The target was the iron-sulfur subunit of succinate dehydrogenase from Enterobacteriaceae, or possibly a single domain of it.

Target sequence: MGTTRWEKRNIAEAIPIWKEELCTQCNHCVAACPHSAIRAKVVSPEAMEHAPASLHSLDVKSRDMRGQKYVLQVAPEDCTGCNLCVEVCPAKDRQNPEIKAINMMSRP

The starting design was an 89-residue helical minibinder: GMSKYELALAIMRRRLEEIMRFASRPPSEEMFELFMFSLRGYLEHEAYDLLEENGISVDELEDYVLENKEEFKAIFWRMMEATWRKYHQ

Modelled complex:
């Protein structure tokens, strides 16, 4: 009985990984996530100077937020592995349409 | 062809349907701002053919929607509820 808590805490075997170069910033993945595990953030370039080098960002496409950075973050502890974010993502690689801007990838 | 108004509604509905058929709970009040924030990206990459078919550029439609944002926000809430009910009754 002592393992029930870990089984209920969404230890997903695969989680979504953002491939920012394909992303159109549509926010469909954010909107669809039933656990709010995926968040889009708008941050200043100055704030990005203090972020880890591994944090990927894009220039915001919205004209009224020009100059800001778009960051998509996943909280893996909240993810259940349900694939909804991938299902709703419209952004596909032209030559390999199975590859999207967000894809489920095994945890290391 | 469709007017700017009709195109804006059609695109808004398509986006809502793309999400709601998979969603497991009702959308939040923040969804309109998420859609507005991302409008240009969606128009450029996912709706370009529809705009081209109707002779309306991405810039034209984006400007139209932004200039009428409050009106579209009111319409969005009603459309969101209807689309959710379509897939989750």
């Amino acid at each position: 009985m002592g393992t029930t808590r870990w089984e209920k805490r969404n230890i997903a075997e695969a989680i979504p990984i953002w491939k920012e170069e394909l992303c159109t910033q549509c926010n469909h993945c954010v909107a669809a996530c039933p656990h709010s595990a995926i968040r889009a953030k708008v941050v200043s370039p100055e704030a990005m100077e203090h972020a880890p080098a591994s944090l990927h960002s894009l220039d915001v496409k919205s004209r009224d937020m020009r100059g800001q950075k778009y960051v998509l973050q996943v909280a893996p502890e909240d993810c259940t592995g349900c694939n909804l974010c991938v299902e709703v993502c419209p952004a596909k690689d032209r030559q390999n349409p199975e590859i999207k801007a967000i894809n489920m990838m095994s945890r290391p | 062809g469709m007017s700017k108004y009709e195109l804006a509604l059609a695109i808004m509905r398509r986006r809502l349907e793309e999400i709601m058929r998979f969603a497991s709970r009702p959308p939040s009040e923040e969804m309109f701002e998420l859609f507005m924030f991302s409008l240009r990206g969606y128009l450029e990459h996912e709706a370009y053919d529809l705009l081209e078919e109707n002779g309306i550029s991405v810039d034209e439609l984006e400007d139209y929607v932004l200039e009428n944002k409050e009106e579209f926000k009111a319409i969005f809430w009603r459309m969101m509820e209807a689309t959710w009910r379509k897939y989750h009754q």

The site examined comprised a loop and short helix from Thr24 to Ser36, a charged loop from Val60 to Met65, a helix and loop from Leu84 to Ala91, and adjoining strand residues. All structures and binding outcomes came from computation, and none was measured. Each variant was made from the best design so far, called the parent. The starting design could not be placed on the target with confidence.

## Variant 1

Phenylalanine 37 to leucine, in the binder's second helix, was predicted to underperform the parent. The substitution kept a hydrophobic side chain but removed the aromatic ring. Neither design had a reliable pose, so the loss could not be traced to a contact.

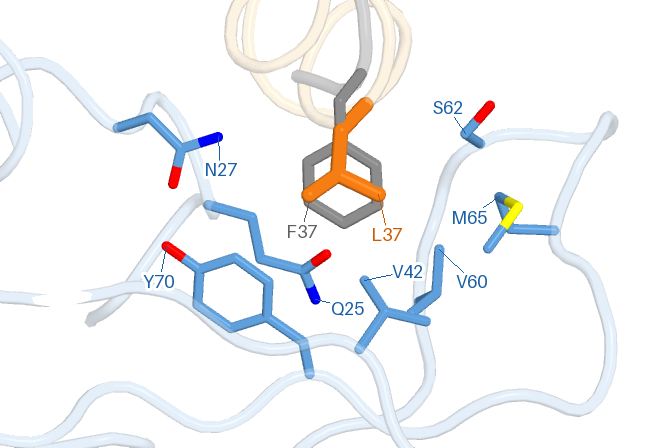
Phenylalanine 37 to leucine near target Asn27, Val42 and Tyr70, with the old side chain gray, the new one orange and target residues blue. The close-ups each come from a single predicted structure, whose polar contacts are dashed; a bond that most other predictions lack is treated as absent in the text.

## Variant 2

With phenylalanine 37 to glutamate, predicted affinity diminished relative to the parent. This put a negative charge in place of the ring, and the pose stayed uncertain. Taken with leucine, the result suggested a preference for a large nonpolar side chain.

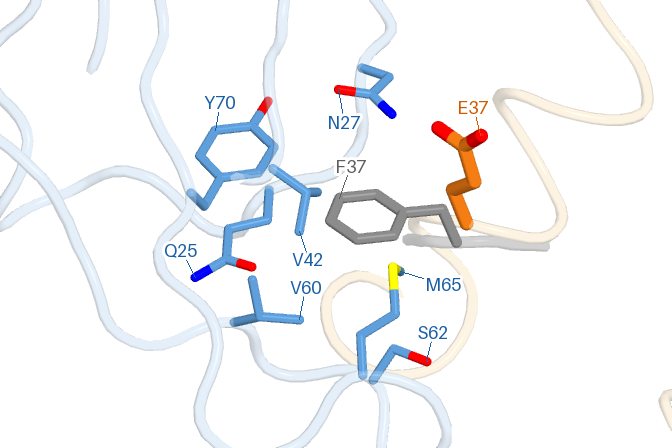
Phenylalanine 37 to glutamate, with target Asn27, Val42 and Tyr70.

## Variant 3

Aspartate 63 to serine, in the binder's third helix, made predicted binding weaker. Serine is polar but cannot form a salt bridge, so the missing charge may have mattered. No dependable pose was available to confirm this.

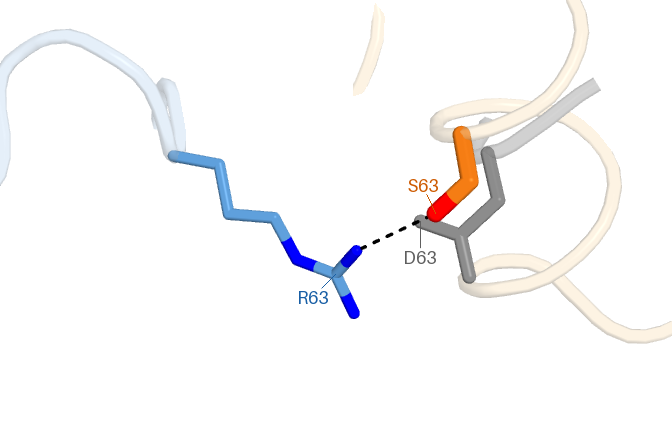
Aspartate 63 to serine, with target Arg63.

## Variant 4

Against the parent, glutamate 46 to lysine likely lost on predicted binding. Reversing the charge at this second-helix position left the binder's placement unresolved, with no contacts to explain the decline.

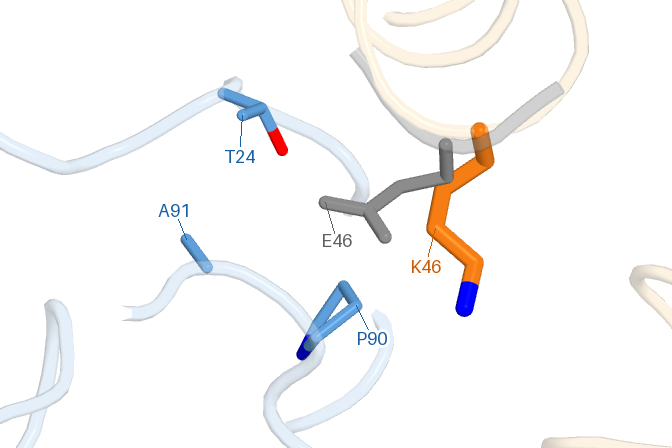
Glutamate 46 to lysine, with target Thr24, Pro90 and Ala91.

## Variant 5

Glutamate 62 to aspartate was predicted to perform like the parent, which was kept. The substitution shortened a third-helix side chain while preserving its negative charge. The pose remained too uncertain to interpret.

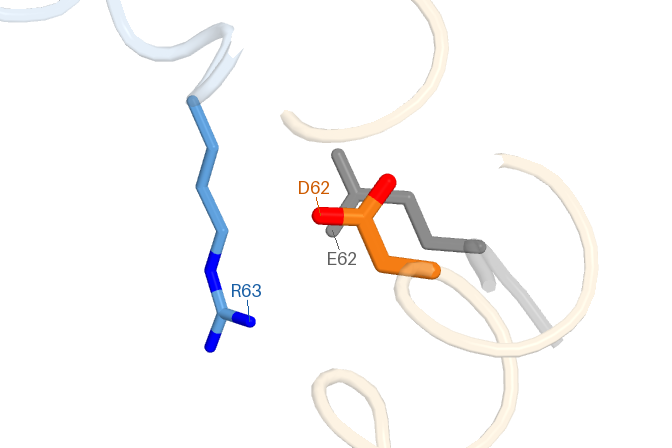
Glutamate 62 to aspartate, with target Arg63.

## Variant 6

Predicted affinity was roughly retained with phenylalanine 35 to leucine, and the parent was unchanged. Although no reliable pose emerged, the ring appeared more dispensable here than at position 37 of the same helix.

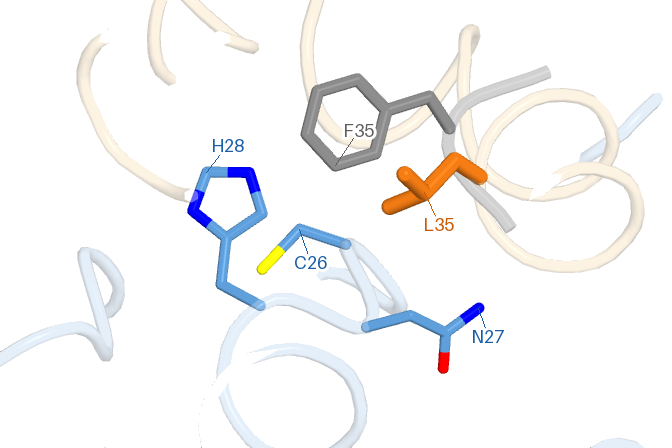
Phenylalanine 35 to leucine, with target Cys26, Asn27 and His28.

## Variant 7

Serine 38 to methionine weakened predicted binding. A small hydroxyl-bearing residue in the second helix became a long nonpolar one. Either the added bulk or the lost hydrogen-bonding group could have been responsible, but neither model was certain enough to tell.

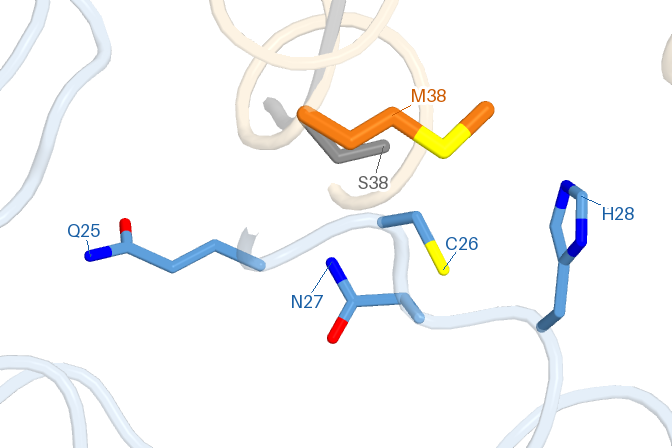
Serine 38 to methionine, with target Gln25, Cys26, Asn27 and His28.

## Variant 8

Phenylalanine 37 to asparagine was expected to lose to the parent on binding, again without a trustworthy pose. Aliphatic, acidic and neutral polar replacements had now all fallen short, suggesting that the ring's broad hydrophobic surface mattered.

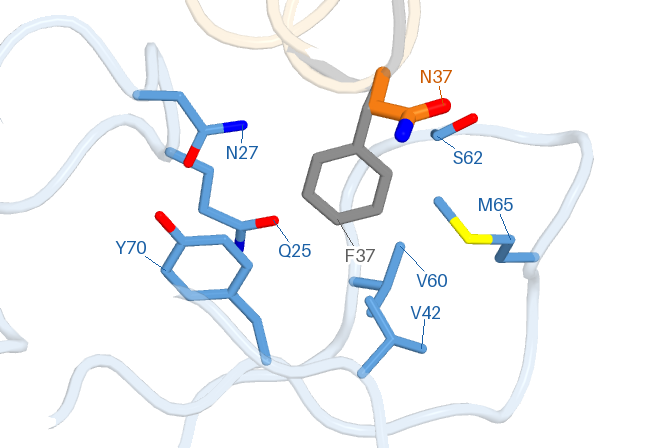
Phenylalanine 37 to asparagine, with target Asn27, Val42 and Tyr70.

## Variant 9

Glutamate 46 to histidine outperformed the parent in prediction and became the new parent. The binder now adopted a confident pose, in which His46 hydrogen-bonded to target Thr24 and packed against both Thr24 and Pro90. A compact, largely uncharged ring with polar nitrogens plausibly suited this threonine and proline surface better than the flexible, charged glutamate or lysine.

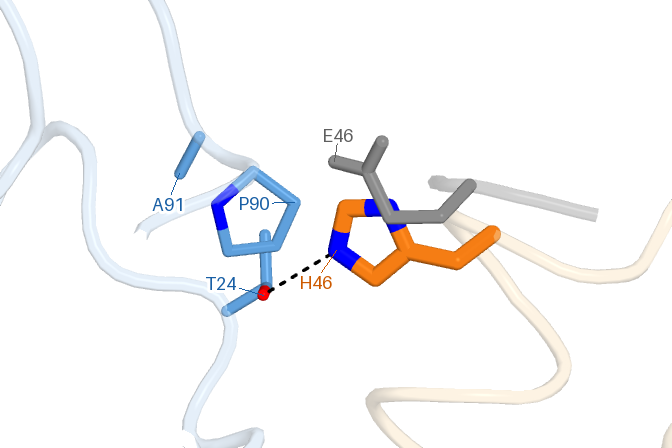
Glutamate 46 to histidine, with target Thr24, Pro90 and Ala91.

## Variant 10

Predicted affinity fell sharply with aspartate 59 to lysine. In the parent, this third-helix aspartate lay against target Arg63, forming a salt bridge with it and a hydrogen bond through the binder's backbone. The variant could no longer be placed reliably, probably because lysine turned an attraction into a repulsion between positive charges.

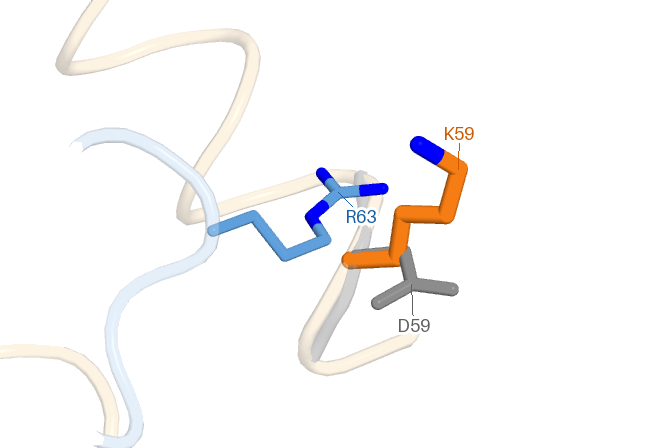
Aspartate 59 to lysine, laid onto the parent's pose, with target Arg63.

## Variant 11

Aspartate 59 to tryptophan made modelled binding weaker and left the pose uncertain. Tryptophan can stack against arginine, but it could not reproduce the salt bridge to target Arg63. The penalty was smaller than with lysine, consistent with losing an attraction without adding a like charge.

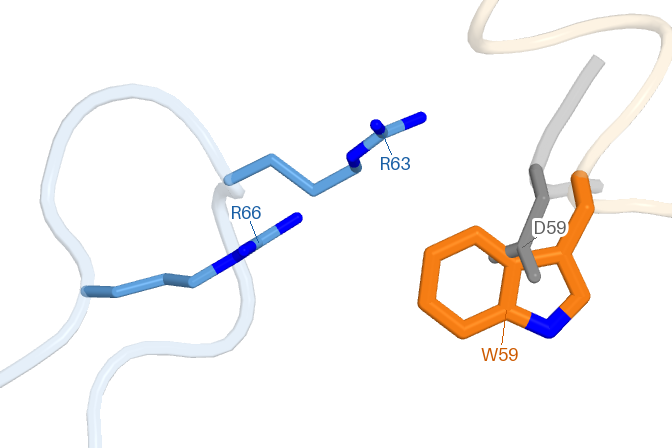
Aspartate 59 to tryptophan, with target Arg63 and Arg66.

## Variant 12

Against the parent, glutamate 62 to lysine likely lost by a wide margin in predicted binding. Binder Glu62 had also formed a salt bridge with target Arg63, and the variant had no dependable pose. Since aspartate had been tolerated here in the starting design, charge seemed to matter more than side-chain length.

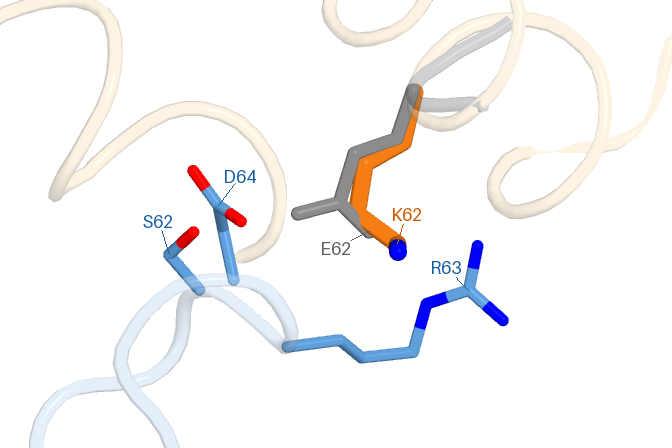
Glutamate 62 to lysine, laid onto the parent's pose, with target Ser62, Arg63 and Asp64.

## Variant 13

Glycine 41 to phenylalanine was predicted to underperform the parent severely. The glycine, in the second helix, had only grazed target Thr24 and Lys61, yet its replacement left the binder without a convincing placement. The helix probably passed too close to the target here to accommodate a ring, so sparse contact did not imply spare room.

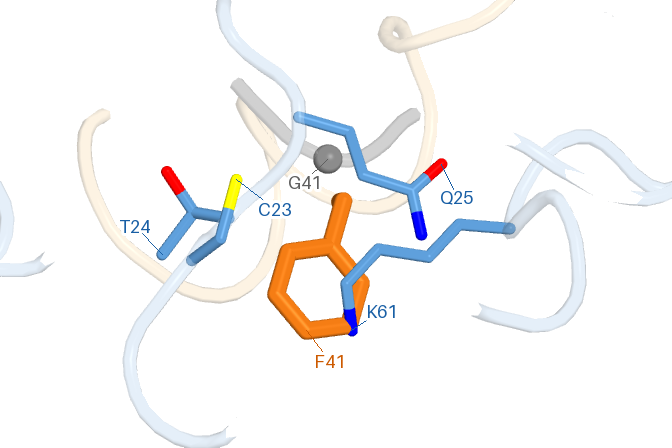
Glycine 41 to phenylalanine, laid onto the parent's pose, with target Cys23, Thr24, Gln25 and Lys61.

## Variant 14

Computed affinity declined with histidine 45 to isoleucine. Binder His45, a helical turn beyond Gly41, had rested against target Thr24 and hydrogen-bonded to Lys61. The variant's pose was unreliable. Isoleucine offers nonpolar surface but has no side-chain acceptor for the lysine, which may explain the loss.

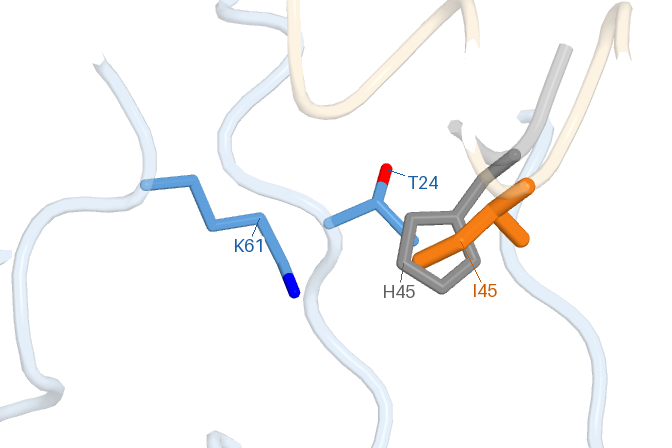
Histidine 45 to isoleucine, with target Thr24 and Lys61.

## Variant 15

Arginine 15 to asparagine, in the binder's first helix, strengthened predicted binding and was carried forward. Arg15 had hydrogen-bonded to the backbone of target Cys26, whereas Asn15 bonded to target His28. Elsewhere, binder Arg25 lost its hydrogen bond to the backbone of target Pro34. The short, neutral amide may have fitted better beside His28, although the contacts alone did not account for the gain.

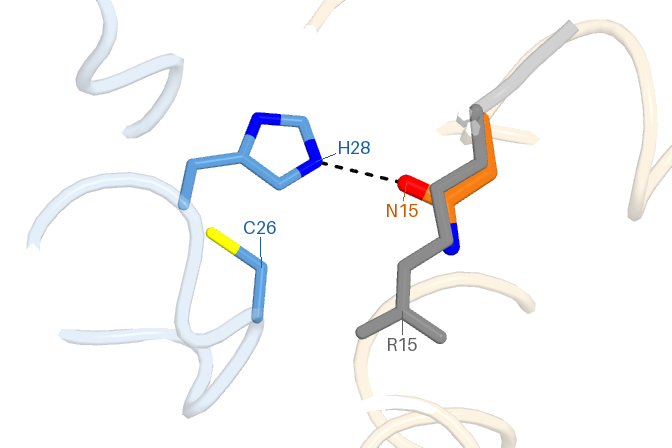
Arginine 15 to asparagine, with target Cys26 and His28.

## Variant 16

Histidine 46 to phenylalanine was expected to lose to the parent on binding. The new ring still packed against target Thr24 and Pro90 and also reached Cys26, but the hydrogen bond to Thr24 was gone. Along the helix, binder Phe37 gained contact with target Asn27, while binder Leu34 lost its backbone hydrogen bond to Asn27 and binder Phe35 left target Ala31. Considered with glutamate and lysine, this suggested that position 46 benefited from having a ring and a hydrogen-bonding group together.

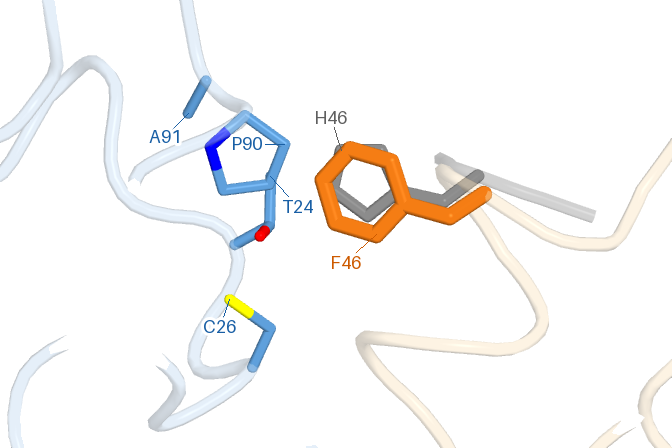
Histidine 46 to phenylalanine, with target Thr24, Cys26 and Pro90.

## Variant 17

Isoleucine 19 to glutamine underperformed the parent in prediction. The first-helix isoleucine had packed against target His28 and Val88, but glutamine touched only His28. Binder Glu18 gained a hydrogen bond to His28 as Asn15 lost its own, and binder Phe22 and Phe35 drew away from target Leu84 and Ala31, respectively. A polar amide probably loosened the nonpolar packing across this patch.

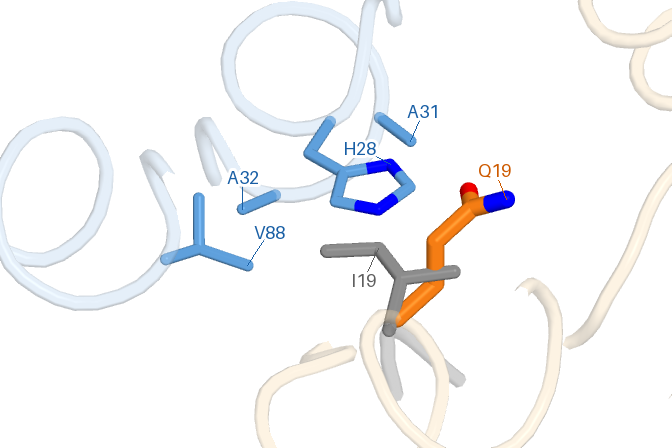
Isoleucine 19 to glutamine, with target His28, Ala31, Ala32 and Val88.

## Variant 18

Predicted affinity improved greatly with leucine 66 to tyrosine, and the substitution was kept. The third-helix leucine had packed only against target Asp64. Tyrosine lay against both Arg63 and Asp64 and hydrogen-bonded to Asp64, suggesting that a ring tipped with a hydroxyl matched this charged loop better.

Other contacts shifted too. Binder Glu18 replaced Asn15 as the hydrogen-bonding partner of target His28, and binder Leu34 replaced Phe35 against target Ala31. Binder Phe37 gained packing against target Asn27, while Leu34 lost its backbone hydrogen bond to that residue.

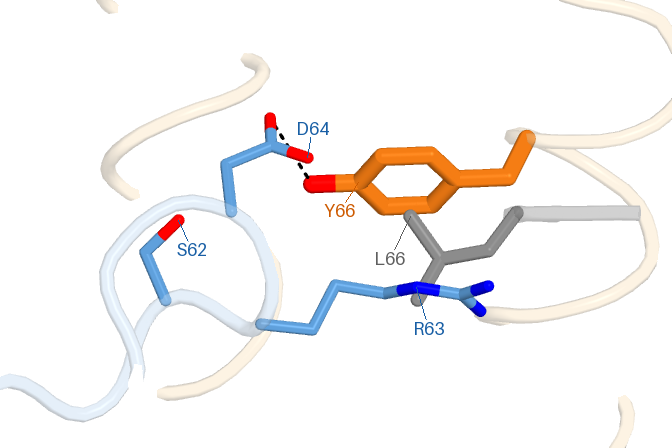
Leucine 66 to tyrosine, with target Ser62, Arg63 and Asp64.

## Final design

The best design was variant 18, which combined glutamate 46 to histidine, arginine 15 to asparagine and leucine 66 to tyrosine. It had a confident pose and was predicted to bind far better than the starting design.

Final sequence: GMSKYELALAIMRRNLEEIMRFASRPPSEEMFELFMFSLRGYLEHHAYDLLEENGISVDELEDYVYENKEEFKAIFWRMMEATWRKYHQ

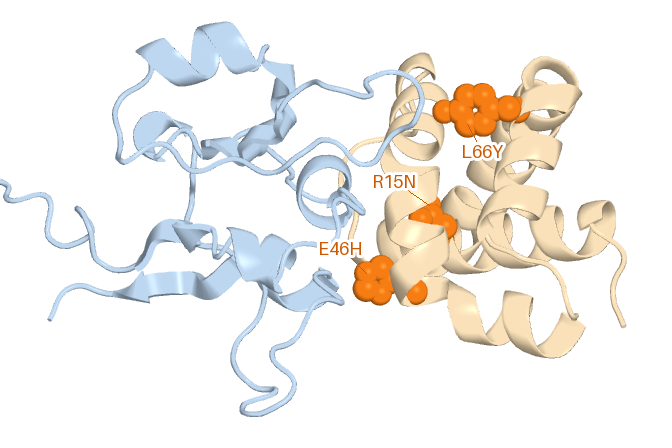
The final complex, with the target pale blue, the binder pale orange and side chains that differ from the start shown as orange spheres.

## What the predictions favored

The binder's second helix carried much of the modelled interface. The predictions favored polar rings at binder positions 45 and 46, with His45 bonding to target Lys61 and His46 engaging target Thr24 and Pro90. Binder Glu44 added a salt bridge to Lys61. Position 41 favored glycine over a bulky ring, and position 38 favored serine, which bonded to target Asn27 and the Cys26 backbone. Position 37 favored phenylalanine, which lay against target Asn27, Val42, Ser62 and Tyr70. The preferences at 37 and 38 were tested only before a reliable pose emerged.

On the first helix, the predictions favored a hydrophobic residue at position 19, near target His28 and Ala31, alongside binder Phe22 on target Leu84 and Val88. Asparagine was preferred to arginine at position 15, although its hydrogen bond did not persist.

On the third helix, they favored acidic residues at positions 59, 62 and 63 around target Arg63, with binder Asp63 holding the final salt bridge. Position 66 favored tyrosine, able both to pack against that loop and to bond to target Asp64.

The largest predicted penalties came from lysine facing target Arg63 and from bulk at binder position 41. Nonpolar replacements for binder His45 or His46, and a polar one for Ile19, were also disfavored.